The surface that this nanobody covers on its target, an XRE family transcriptional regulator from Clostridia, is formed by helices and their connecting loops. It combines hydrophobic side chains and accessible backbone groups with several charged residues. All structures and binding outcomes described here come from prediction, and none has been measured.

Target sequence: MKREKLITLRKKSNLTQVQVADMVAINRSHYGFIENGERNPSFEVAHKISDAFGVTIEEAFPEEIFFGNRCYIKKQESA

Starting nanobody: QVQLVESGGGLVQAGGSLRLSCVVSGSTGSRVLMGWYRQAPGKQRELVAAINNLGLTAYVDSVKGRFTISKDNAKKTVYLQMNSLKPEDTADYFCNLRNLGGGPSEVWGQGTQVTVSS

In silico complex, binder last:
């Protein structure tokens, strides 16, 4: 599942995936996999991505919960 | 209201250096991305370098190692140090500010011309 929030933040910044990867000092394919939903970020990487966009980690990764360095998908809250 | 005023452009020989300045007036939000864009005749405007509120930077590949974006928060100024200039760097250079966290939105300066002669 693509991470639409990251796509929106990147487009608002007018940055390419290469440029975001540069900004956070990770491999371009690594950033691309995270944005496309093919890979979950570590907490450290998620924090760096959030910093690149100037937002909180909760804003950049709204569907995720981080414990230690691990990423988990947030369960839907009851209606 | 935010305004951006560029300075530092001019004519320089290939291999030379220039330093562009962009002074920000008015009140900005805390989550902004500033950058330099350039537009050569007959080409689309392209990002050259960007810097966010935390000092993280990005560059277009053609300028890496030659150009450095930096900021001085006390002077509300963003700089582009341009070294090892090439004729291909000839363009109008524009300062830009984008709000990252919400709200409107984008501000442009009026531009400063950089001409690199061979």
């Amino acid at each position: 599942m693509k991470r639409e929030k990251l796509i929106t933040l990147r487009k608002k910044s007018n940055l390419t995936q290469v440029q975001v990867a540069d900004m956070v000092a990770i491999n371009r394919s690594h950033y691309g996999f995270i944005e496309n939903g093919e890979r979950n970020p570590s907490f450290e990487v998620a924090h760096k991505i959030s910093d690149a966009f100037g937002v909180t980690i909760e804003e950049a990764f709204p569907e995720e919960i981080f414990f230690g360095n691990r990423c988990y998908i947030k369960k839907q809250e009851s209606a | 209201q935010v305004q951006l005023v560029e300075s530092g452009g001019g004519l320089v020989q290939a291999g030379g250096s220039l330093r562009l300045s962009c002074v920000v007036s008015g009140s900005t939000g805390s989550r902004v991305l500033m950058g330099w864009y350039r537009q050569a005749p007959g080409k689309q405007r392209e990002l050259v370098a960007a810097i966010n509120n935390l000092g993280l930077t990005a560059y277009v590949d053609s300028v890496k190692g030659r150009f450095t974006i930096s900021k001085d928060n006390a002077k509300k100024t963003v700089y582009l140090q341009m070294n090892s200039l090439k004729p291909e760097d000839t363009a109008d250079y524009f300062c830009n500010l984008r709000n990252l966290g919400g709200g409107p939105s984008e501000v442009w300066g009026q531009g400063t011309q950089v001409t690199v002669s061979s």

Residues are numbered sequentially along each chain, without an antibody numbering scheme. Each design edits the working design, meaning the best so far, and is compared with it.

## Design 1: Arg31Leu

The binder's Arg31, in CDR1, lies against the target's Gly54 and Val55, hydrogen-bonds to the Gly54 backbone and forms a salt bridge with Glu59. Carrying Arg31Leu, the binder is predicted to bind less well, and it cannot be placed reliably on the target. Leucine may be a poor match for this partly polar site, bringing bulk without hydrogen bonding or charge.

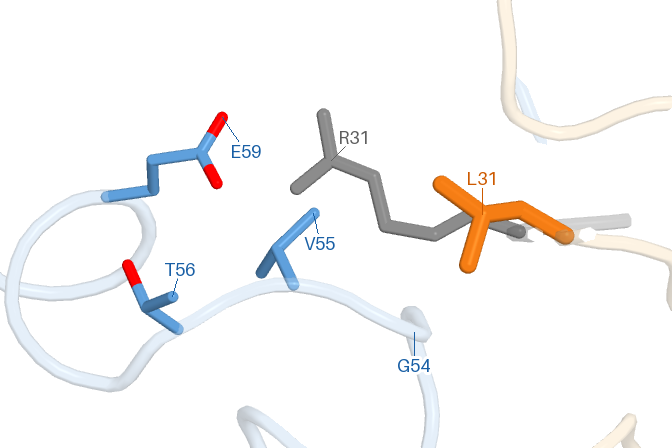
Arg31Leu beside the target's Gly54, Val55 and Glu59, with the old side chain gray, the new one orange and target residues blue. Here and below, any dashes link polar atoms that lie close in one sampled model; the discussion ignores those that don't recur across predictions.

## Design 2: Leu33Asn and Tyr59His

The binder is altered by Leu33Asn in CDR1 and Tyr59His in CDR2. Leu33 rests on the target's Ser13 and Leu15, while Tyr59 only grazes Gln19. The predicted grip is loosened, and no dependable complex emerges. Placing a polar amide against Leu15 is a plausible cause, although the edits are not separated.

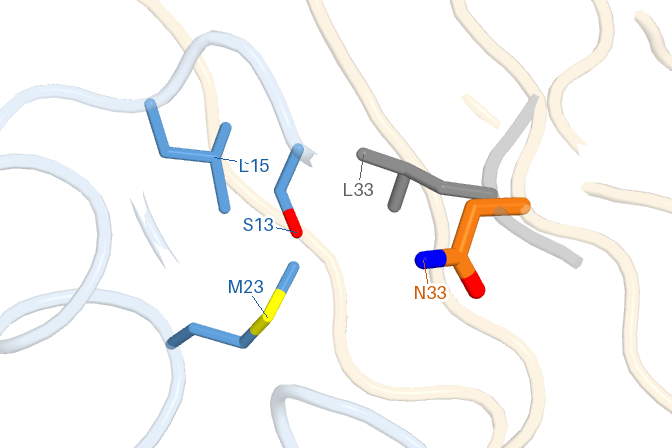
Leu33Asn, laid onto the earlier pose, near the target's Ser13, Leu15 and Met23.

## Design 3: Arg98Phe and Leu100Ile

In CDR3, Arg98 hydrogen-bonds to the backbone of the target's Lys12 and lies along Ser13 and Asn14, while Leu100 covers Phe53 and Gly54. With Arg98Phe and Leu100Ile swapped in, the nanobody ends up a weaker predicted binder, of uncertain position. Phenylalanine cannot donate the hydrogen bond and isoleucine branches closer to the backbone, so either could be responsible.

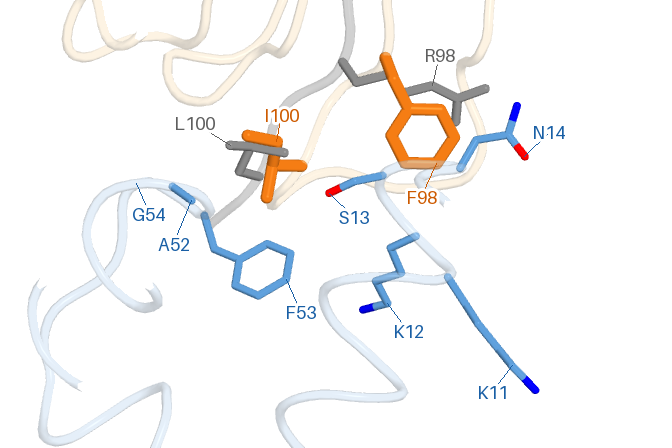
Arg98Phe and Leu100Ile near the target's Lys12, Ser13, Asn14, Phe53 and Gly54.

## Design 4: Asn53Arg and Leu56Met

In CDR2, Asn53 brushes the target's Gly54, and Leu56 sits against Met23, Asp51 and Ala52. Where Asn53Arg and Leu56Met are made, predicted affinity climbs sharply, and this becomes the working design.

Arg53 has no persistent target contact, whereas Met56 keeps the leucine's partners and also reaches Val24. The binder's Asn52 now meets Met23, and its framework Asp61 gains a salt bridge with the target's Arg28, though it also approaches the like-charged Asp22. The longer, flexible methionine probably fills this largely hydrophobic patch better, but a contribution from Arg53 cannot be excluded.

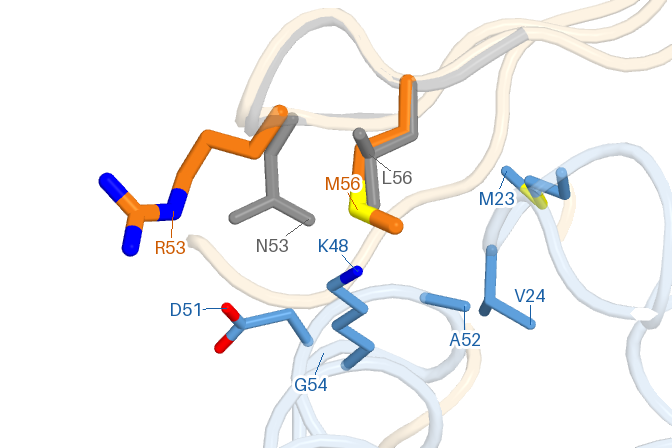
Asn53Arg and Leu56Met with the target's Met23, Val24, Asp51, Ala52 and Gly54.

## Design 5: Leu33Ile and Met56Ala

Leu33Ile changes the residue on the target's Ser13 and Leu15, and Met56Ala the one spanning Met23, Val24, Asp51 and Ala52. The pair greatly hurts predicted binding. Ile33 makes only glancing contacts, Ala56 retains just Met23, and the binder shifts, losing the hydrogen bond from its Asn52 to the target's Asp51 and the salt bridge to Arg28. Poorer packing at both sites likely unseats it.

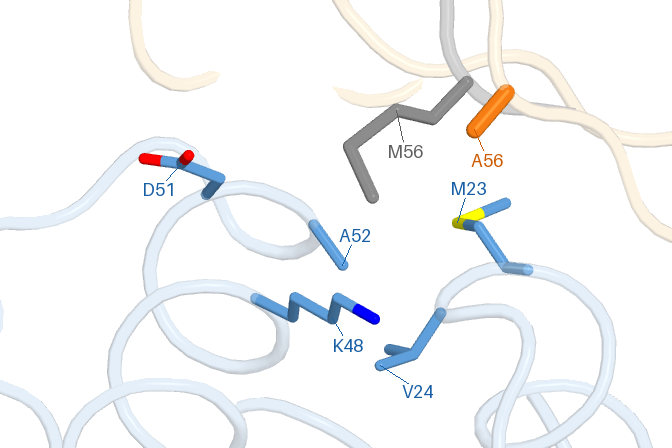
Met56Ala beside the target's Met23, Val24, Asp51 and Ala52.

## Design 6: Leu33Arg and Asn99Ser

Leu33Arg replaces the contact with the target's Ser13 and Leu15, while Asn99Ser alters a CDR3 residue with no lasting partner on the target. As a result, predicted affinity decreases steeply, and no convincing binding mode is found. A long, charged side chain against Leu15 is the likelier cause, though it is not isolated.

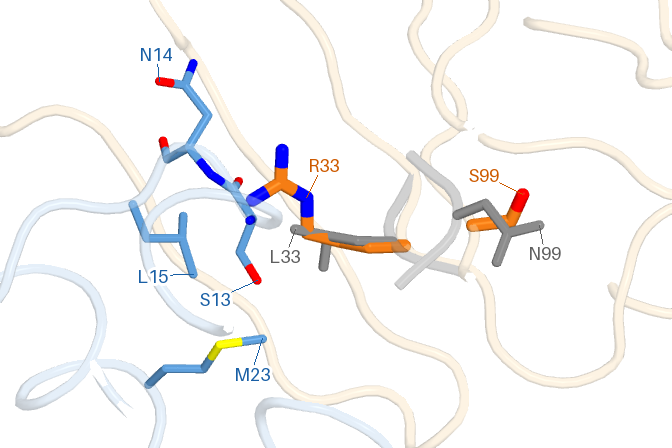
Leu33Arg and Asn99Ser, laid onto the earlier pose, near the target's Ser13, Asn14 and Leu15.

## Design 7: Leu33Val

Leu33Val alone shortens the side chain lying on the target's Ser13 and Leu15. Relative to the working design, predicted binding is impaired. Val33 no longer reaches Leu15 and scarcely meets Ser13, while the target's Met23 exchanges contact with the binder's Asn52 for Ala58. Since valine is also hydrophobic, this site appears to need leucine's reach and shape as well.

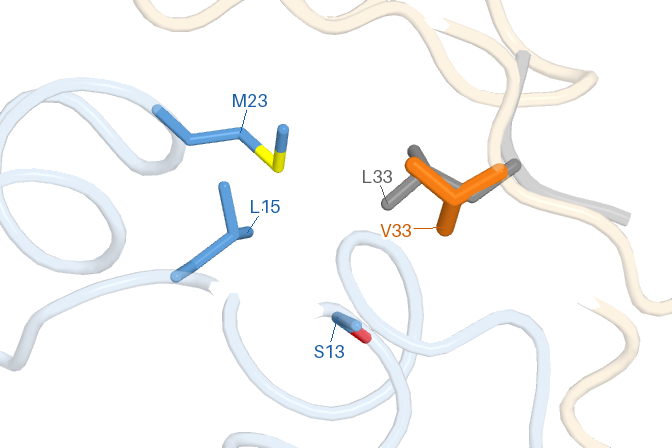
Leu33Val with the target's Ser13, Leu15 and Met23.

## Design 8: Arg98Trp and Gly101Lys

CDR3 is altered by Arg98Trp and Gly101Lys. Arg98 runs along the target's Ser13 and Asn14, and Gly101 just skirts Lys12. The modelled grip is greatly loosened, leaving the binder without a reliable placement. A rigid indole may fit poorly where arginine lay, and the new lysine may be repelled by the target's nearby lysines.

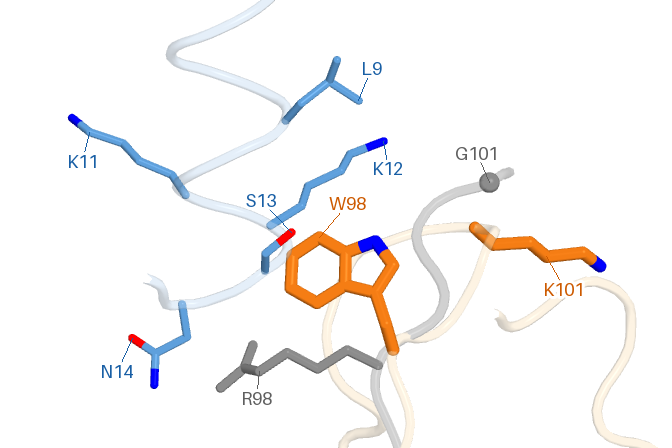
Arg98Trp and Gly101Lys, laid onto the earlier pose, near the target's Leu9, Lys12, Ser13 and Asn14.

## Design 9: Met56Gly and Arg98Asn

Met56 covers the target's patch around Met23 and Ala52, and Arg98 lies on Ser13 and Asn14. Swapping in Met56Gly and Arg98Asn gives a much weaker predicted binder. Asn98 hydrogen-bonds to the Lys12 backbone, but Gly56 hardly reaches Met23. Despite some new packing elsewhere, the binder's Asn52 loses its backbone hydrogen bonds to Asp51 and Ala52, and its Leu33 leaves Leu15. Met56 may therefore help hold its neighbours in place, though the edit at 98 could share the blame.

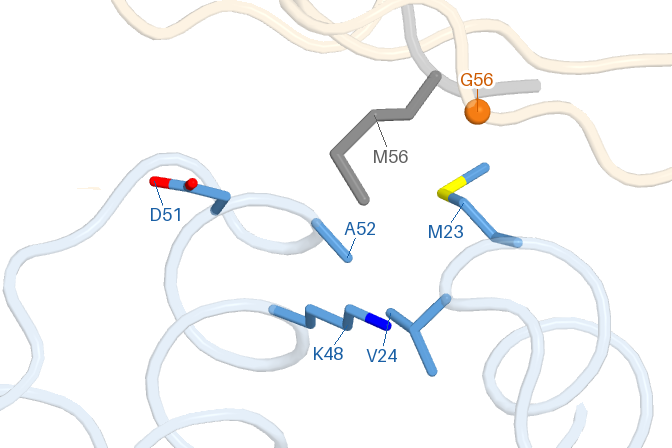
Met56Gly beside the target's Met23, Val24, Asp51 and Ala52.

## Design 10: Arg31Phe

Arg31 hydrogen-bonds to the target's Gly54 backbone and pairs with Glu59. Where Arg31Phe is made, computed affinity falls steeply. Phe31 finds no stable partner, and although the binder's Arg98 regains its hydrogen bond to Lys12, packing on the target's Leu15 and Asn14 is reduced. As with leucine, a bulky nonpolar group seems to give up the polar contacts without fitting in their place.

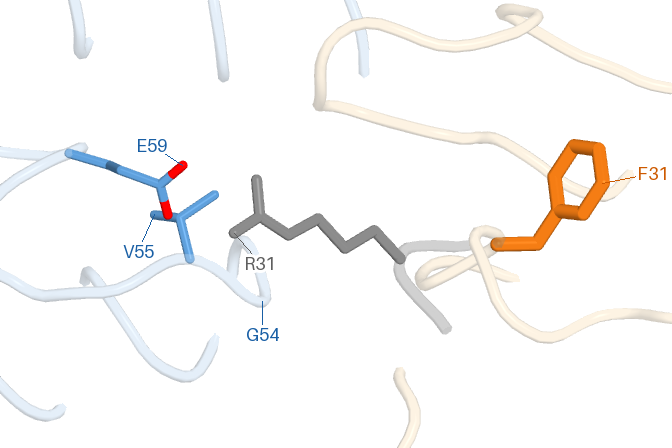
Arg31Phe near the target's Gly54, Val55 and Glu59.

## Design 11: Met56Asn and Arg98Asp

Met56Asn replaces the side chain on the target's Met23, Val24, Asp51 and Ala52, and Arg98Asp the one along Ser13 and Asn14. Together they severely hurt predicted binding, and the complex is not confidently defined. Asparagine is probably too short and polar for the methionine's patch, while aspartate lacks arginine's reach and reverses its charge.

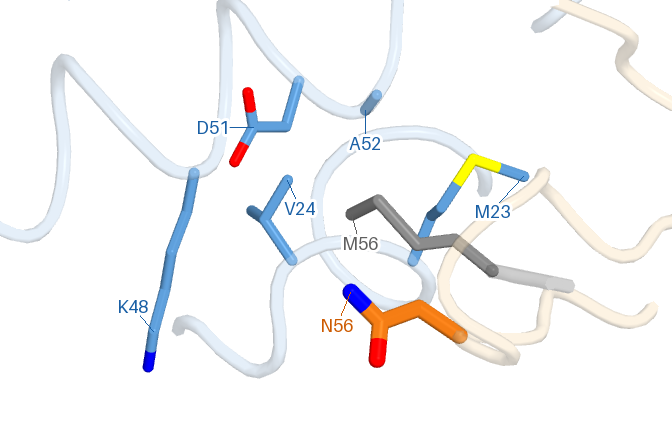
Met56Asn with the target's Met23, Val24, Asp51 and Ala52.

## Design 12: Leu33Asp and Arg98Lys

Leu33Asp and Arg98Lys both alter residues touching the target's Ser13, with Leu33 also on Leu15 and Arg98 on Asn14. Predicted affinity decreases greatly, and no trustworthy pose results. Lysine preserves the charge at 98, so burial of a carboxylate against Leu15 is the more obvious suspect. Whether lysine alone would be tolerated remains open.

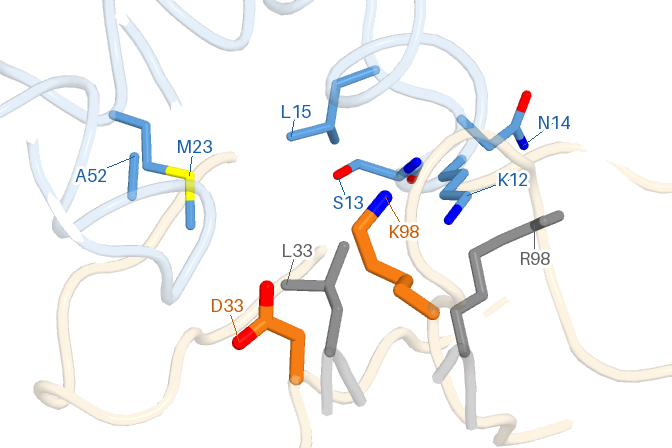
Leu33Asp and Arg98Lys, laid onto the earlier pose, near the target's Lys12, Ser13, Asn14 and Leu15.

## Design 13: Leu100Ala

In the working design, Leu100 nestles against the target's Lys12, Ser13 and Phe53. Carrying Leu100Ala, the binder is strongly impaired in predicted binding. Ala100 keeps only Phe53, and small gains elsewhere do not compensate. This single edit suggests that leucine's bulk is needed to bridge the two helical segments bearing these residues.

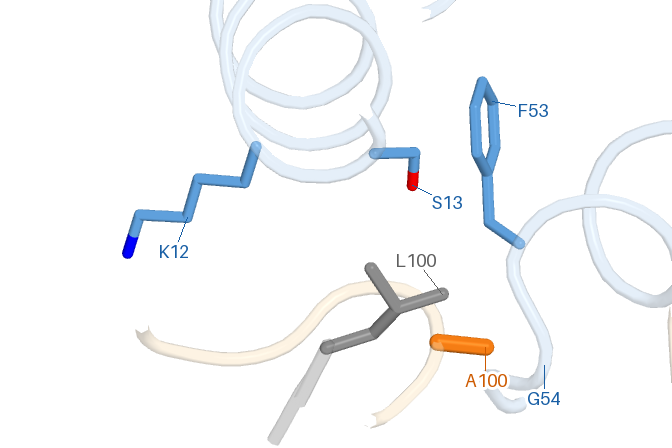
Leu100Ala beside the target's Lys12, Ser13, Phe53 and Gly54.

## Design 14: Gly101Leu

The binder is altered by Gly101Leu, at a position that only skims the target's Lys12. Its predicted grip is thereby tightened, and this becomes the working design. Leu101 settles on the target's Leu9 and Val55, and the binder's Arg98 recovers its hydrogen bond to the Lys12 backbone. The gain plausibly comes from covering hydrophobic surface that glycine leaves open, perhaps also from a less flexible CDR3.

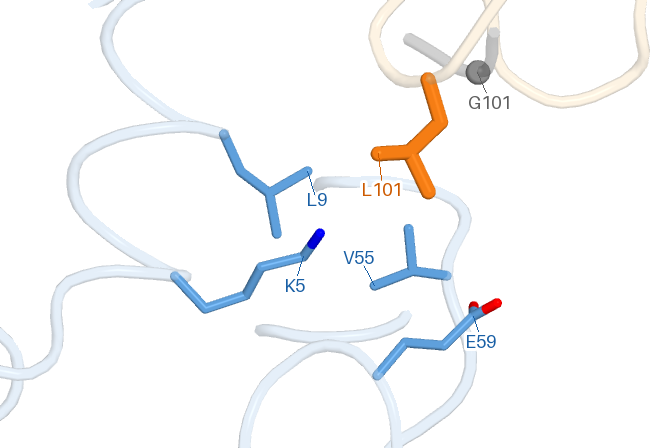
Gly101Leu with the target's Lys5, Leu9, Val55 and Glu59.

## Design 15: Leu33Tyr and Asn99Tyr

Leu33 still rests on the target's Ser13 and Leu15, and Asn99 now lightly touches Lys12. With Leu33Tyr and Asn99Tyr swapped in, the nanobody is expected to bind far more weakly, and its placement is unresolved. Either aromatic ring could crowd the interface.

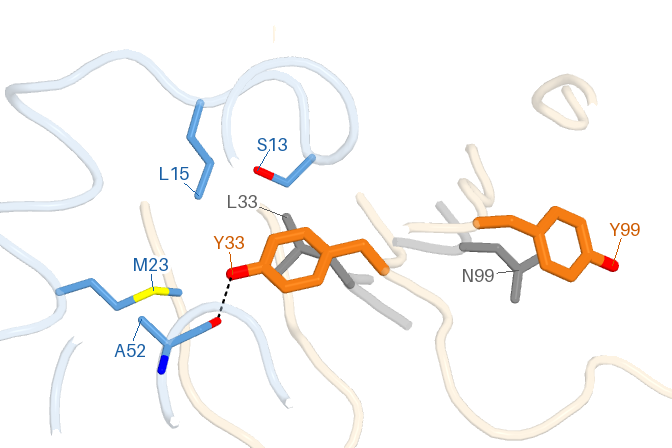
Leu33Tyr and Asn99Tyr near the target's Ser13, Leu15, Met23 and Ala52.

## Design 16: Thr57Gly and Leu101Tyr

Thr57, in CDR2, grazes the target's Met23, and Leu101 covers Leu9 and Val55. Where Thr57Gly and Leu101Tyr are made, predicted affinity drops sharply. Tyr101 keeps Val55 but misses Leu9. Gly57 still grazes Met23, but the binder's Asn52 loses its packing there. An ill-fitting ring, a more mobile CDR2 or both could account for the decline.

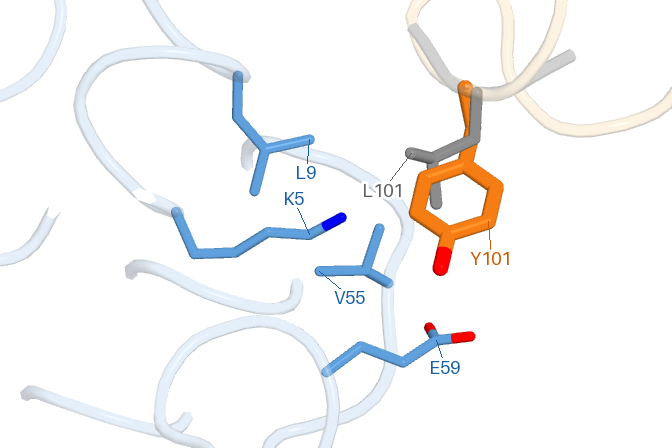
Leu101Tyr beside the target's Lys5, Leu9, Val55 and Glu59.

## Design 17: Leu33Phe and Arg98Met

Leu33Phe enlarges the residue on the target's Ser13 and Leu15, while Arg98Met replaces the one bonded to the Lys12 backbone and lying along Ser13 and Asn14. The combination badly hurts predicted binding and yields no credible pose. Phenylalanine may be too large, and methionine offers much of arginine's length without its hydrogen-bond donors.

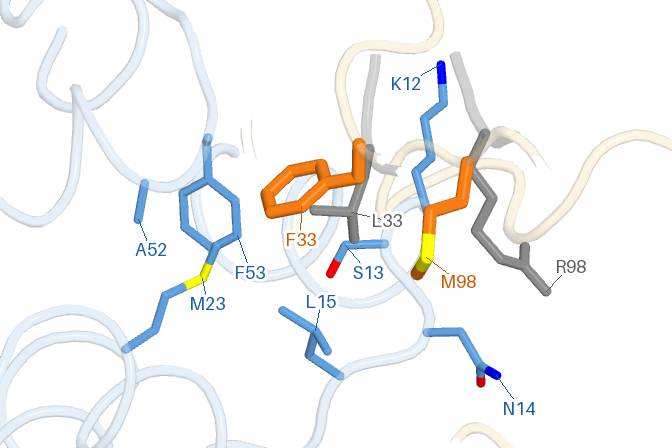
Leu33Phe and Arg98Met, laid onto the earlier pose, near the target's Lys12, Ser13, Asn14 and Leu15.

## Design 18: Leu100Pro and Leu101Met

Leu100 contacts the target's Lys12, Ser13 and Phe53, and Leu101 its Leu9 and Val55. As a result of Leu100Pro and Leu101Met, computed affinity decreases greatly. Met101 keeps both partners and extends to Lys5 and Glu59, but Pro100 touches its surroundings only faintly, and the binder's Asp61 loses its salt bridge to Arg28. In keeping with Leu100Ala, lost packing at 100 probably outweighs any benefit at 101.

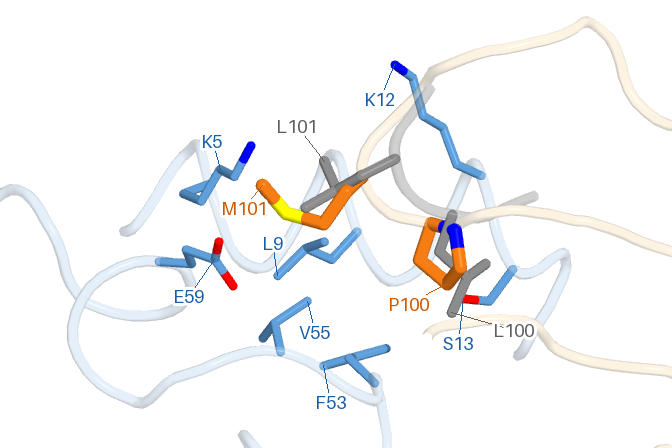
Leu100Pro and Leu101Met with the target's Lys5, Leu9, Lys12, Ser13, Phe53, Val55 and Glu59.

## Design 19: Arg31Ala and Leu101Ser

Arg31 forms a salt bridge with the target's Glu59, and Leu101 lies on Leu9 and Val55. Carrying Arg31Ala and Leu101Ser, the binder is improved in predicted binding and becomes the working design. Ala31 merely brushes Phe53 and Gly54, and Ser101 lightly meets Val55 and Glu59.

These sparse contacts do not explain the gain, and neither edit can be credited alone. The salt bridge is dispensable in this combination, which suggests that leucine and phenylalanine at 31 suffer from poor fit as well as from lost polar contacts.

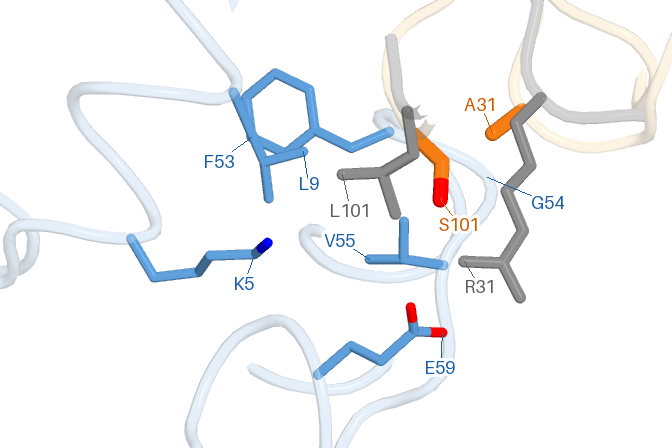
Arg31Ala and Leu101Ser near the target's Leu9, Phe53, Gly54, Val55 and Glu59.

## What the target asks of a binder

Design 19 is the best overall, with a confidently modelled interface and far better predicted binding than the start. It differs from the starting nanobody by Arg31Ala, Asn53Arg, Leu56Met and Gly101Ser.

Final nanobody: QVQLVESGGGLVQAGGSLRLSCVVSGSTGSAVLMGWYRQAPGKQRELVAAINRLGMTAYVDSVKGRFTISKDNAKKTVYLQMNSLKPEDTADYFCNLRNLSGGPSEVWGQGTQVTVSS

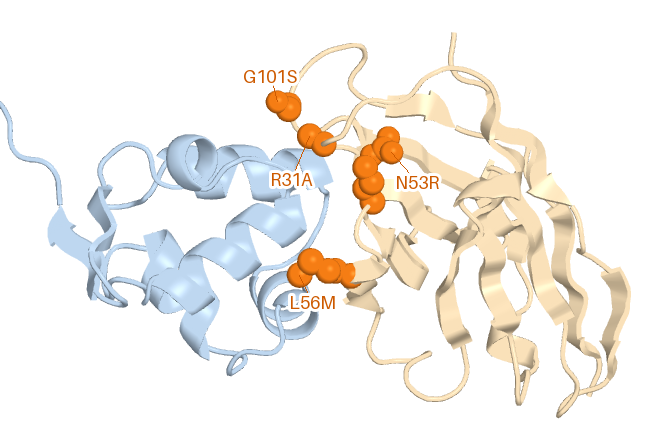
The whole final complex, with the target pale blue, the binder pale orange and the side chains that differ from the start as orange spheres.

The predictions favor nonpolar side chains of closely matched size at the centre of the interface. The binder's Leu33 lies on the target's Ser13 and Leu15, and its Leu100 on Lys12, Ser13 and Phe53. Shortening either one alone weakens predicted binding. Methionine is favored at binder position 56, covering Met23, Val24, Asp51 and Ala52, although it is introduced together with Arg53.

Polar contacts surround this packing. Arginine is favored at binder position 98, where it bonds to the target's Lys12 backbone, though every replacement is accompanied by another edit. The binder's Asn52 bonds to the backbone of Asp51 and Ala52, its Tyr37 bonds to Asn14, and its Asp61 and Lys64 pair with Arg28 and Asp22 respectively. These positions persist in the final model but are never edited themselves.

At the edge near the target's Val55 and Glu59, the predictions favor alanine at binder position 31 together with serine at 101, while leucine at 101 is preferred to glycine when Arg31 is present. They argue against bulky hydrophobic residues at 31, against shorter, aromatic or polar replacements at 33, against small or polar residues at 56, and against any loss of side-chain bulk at 100.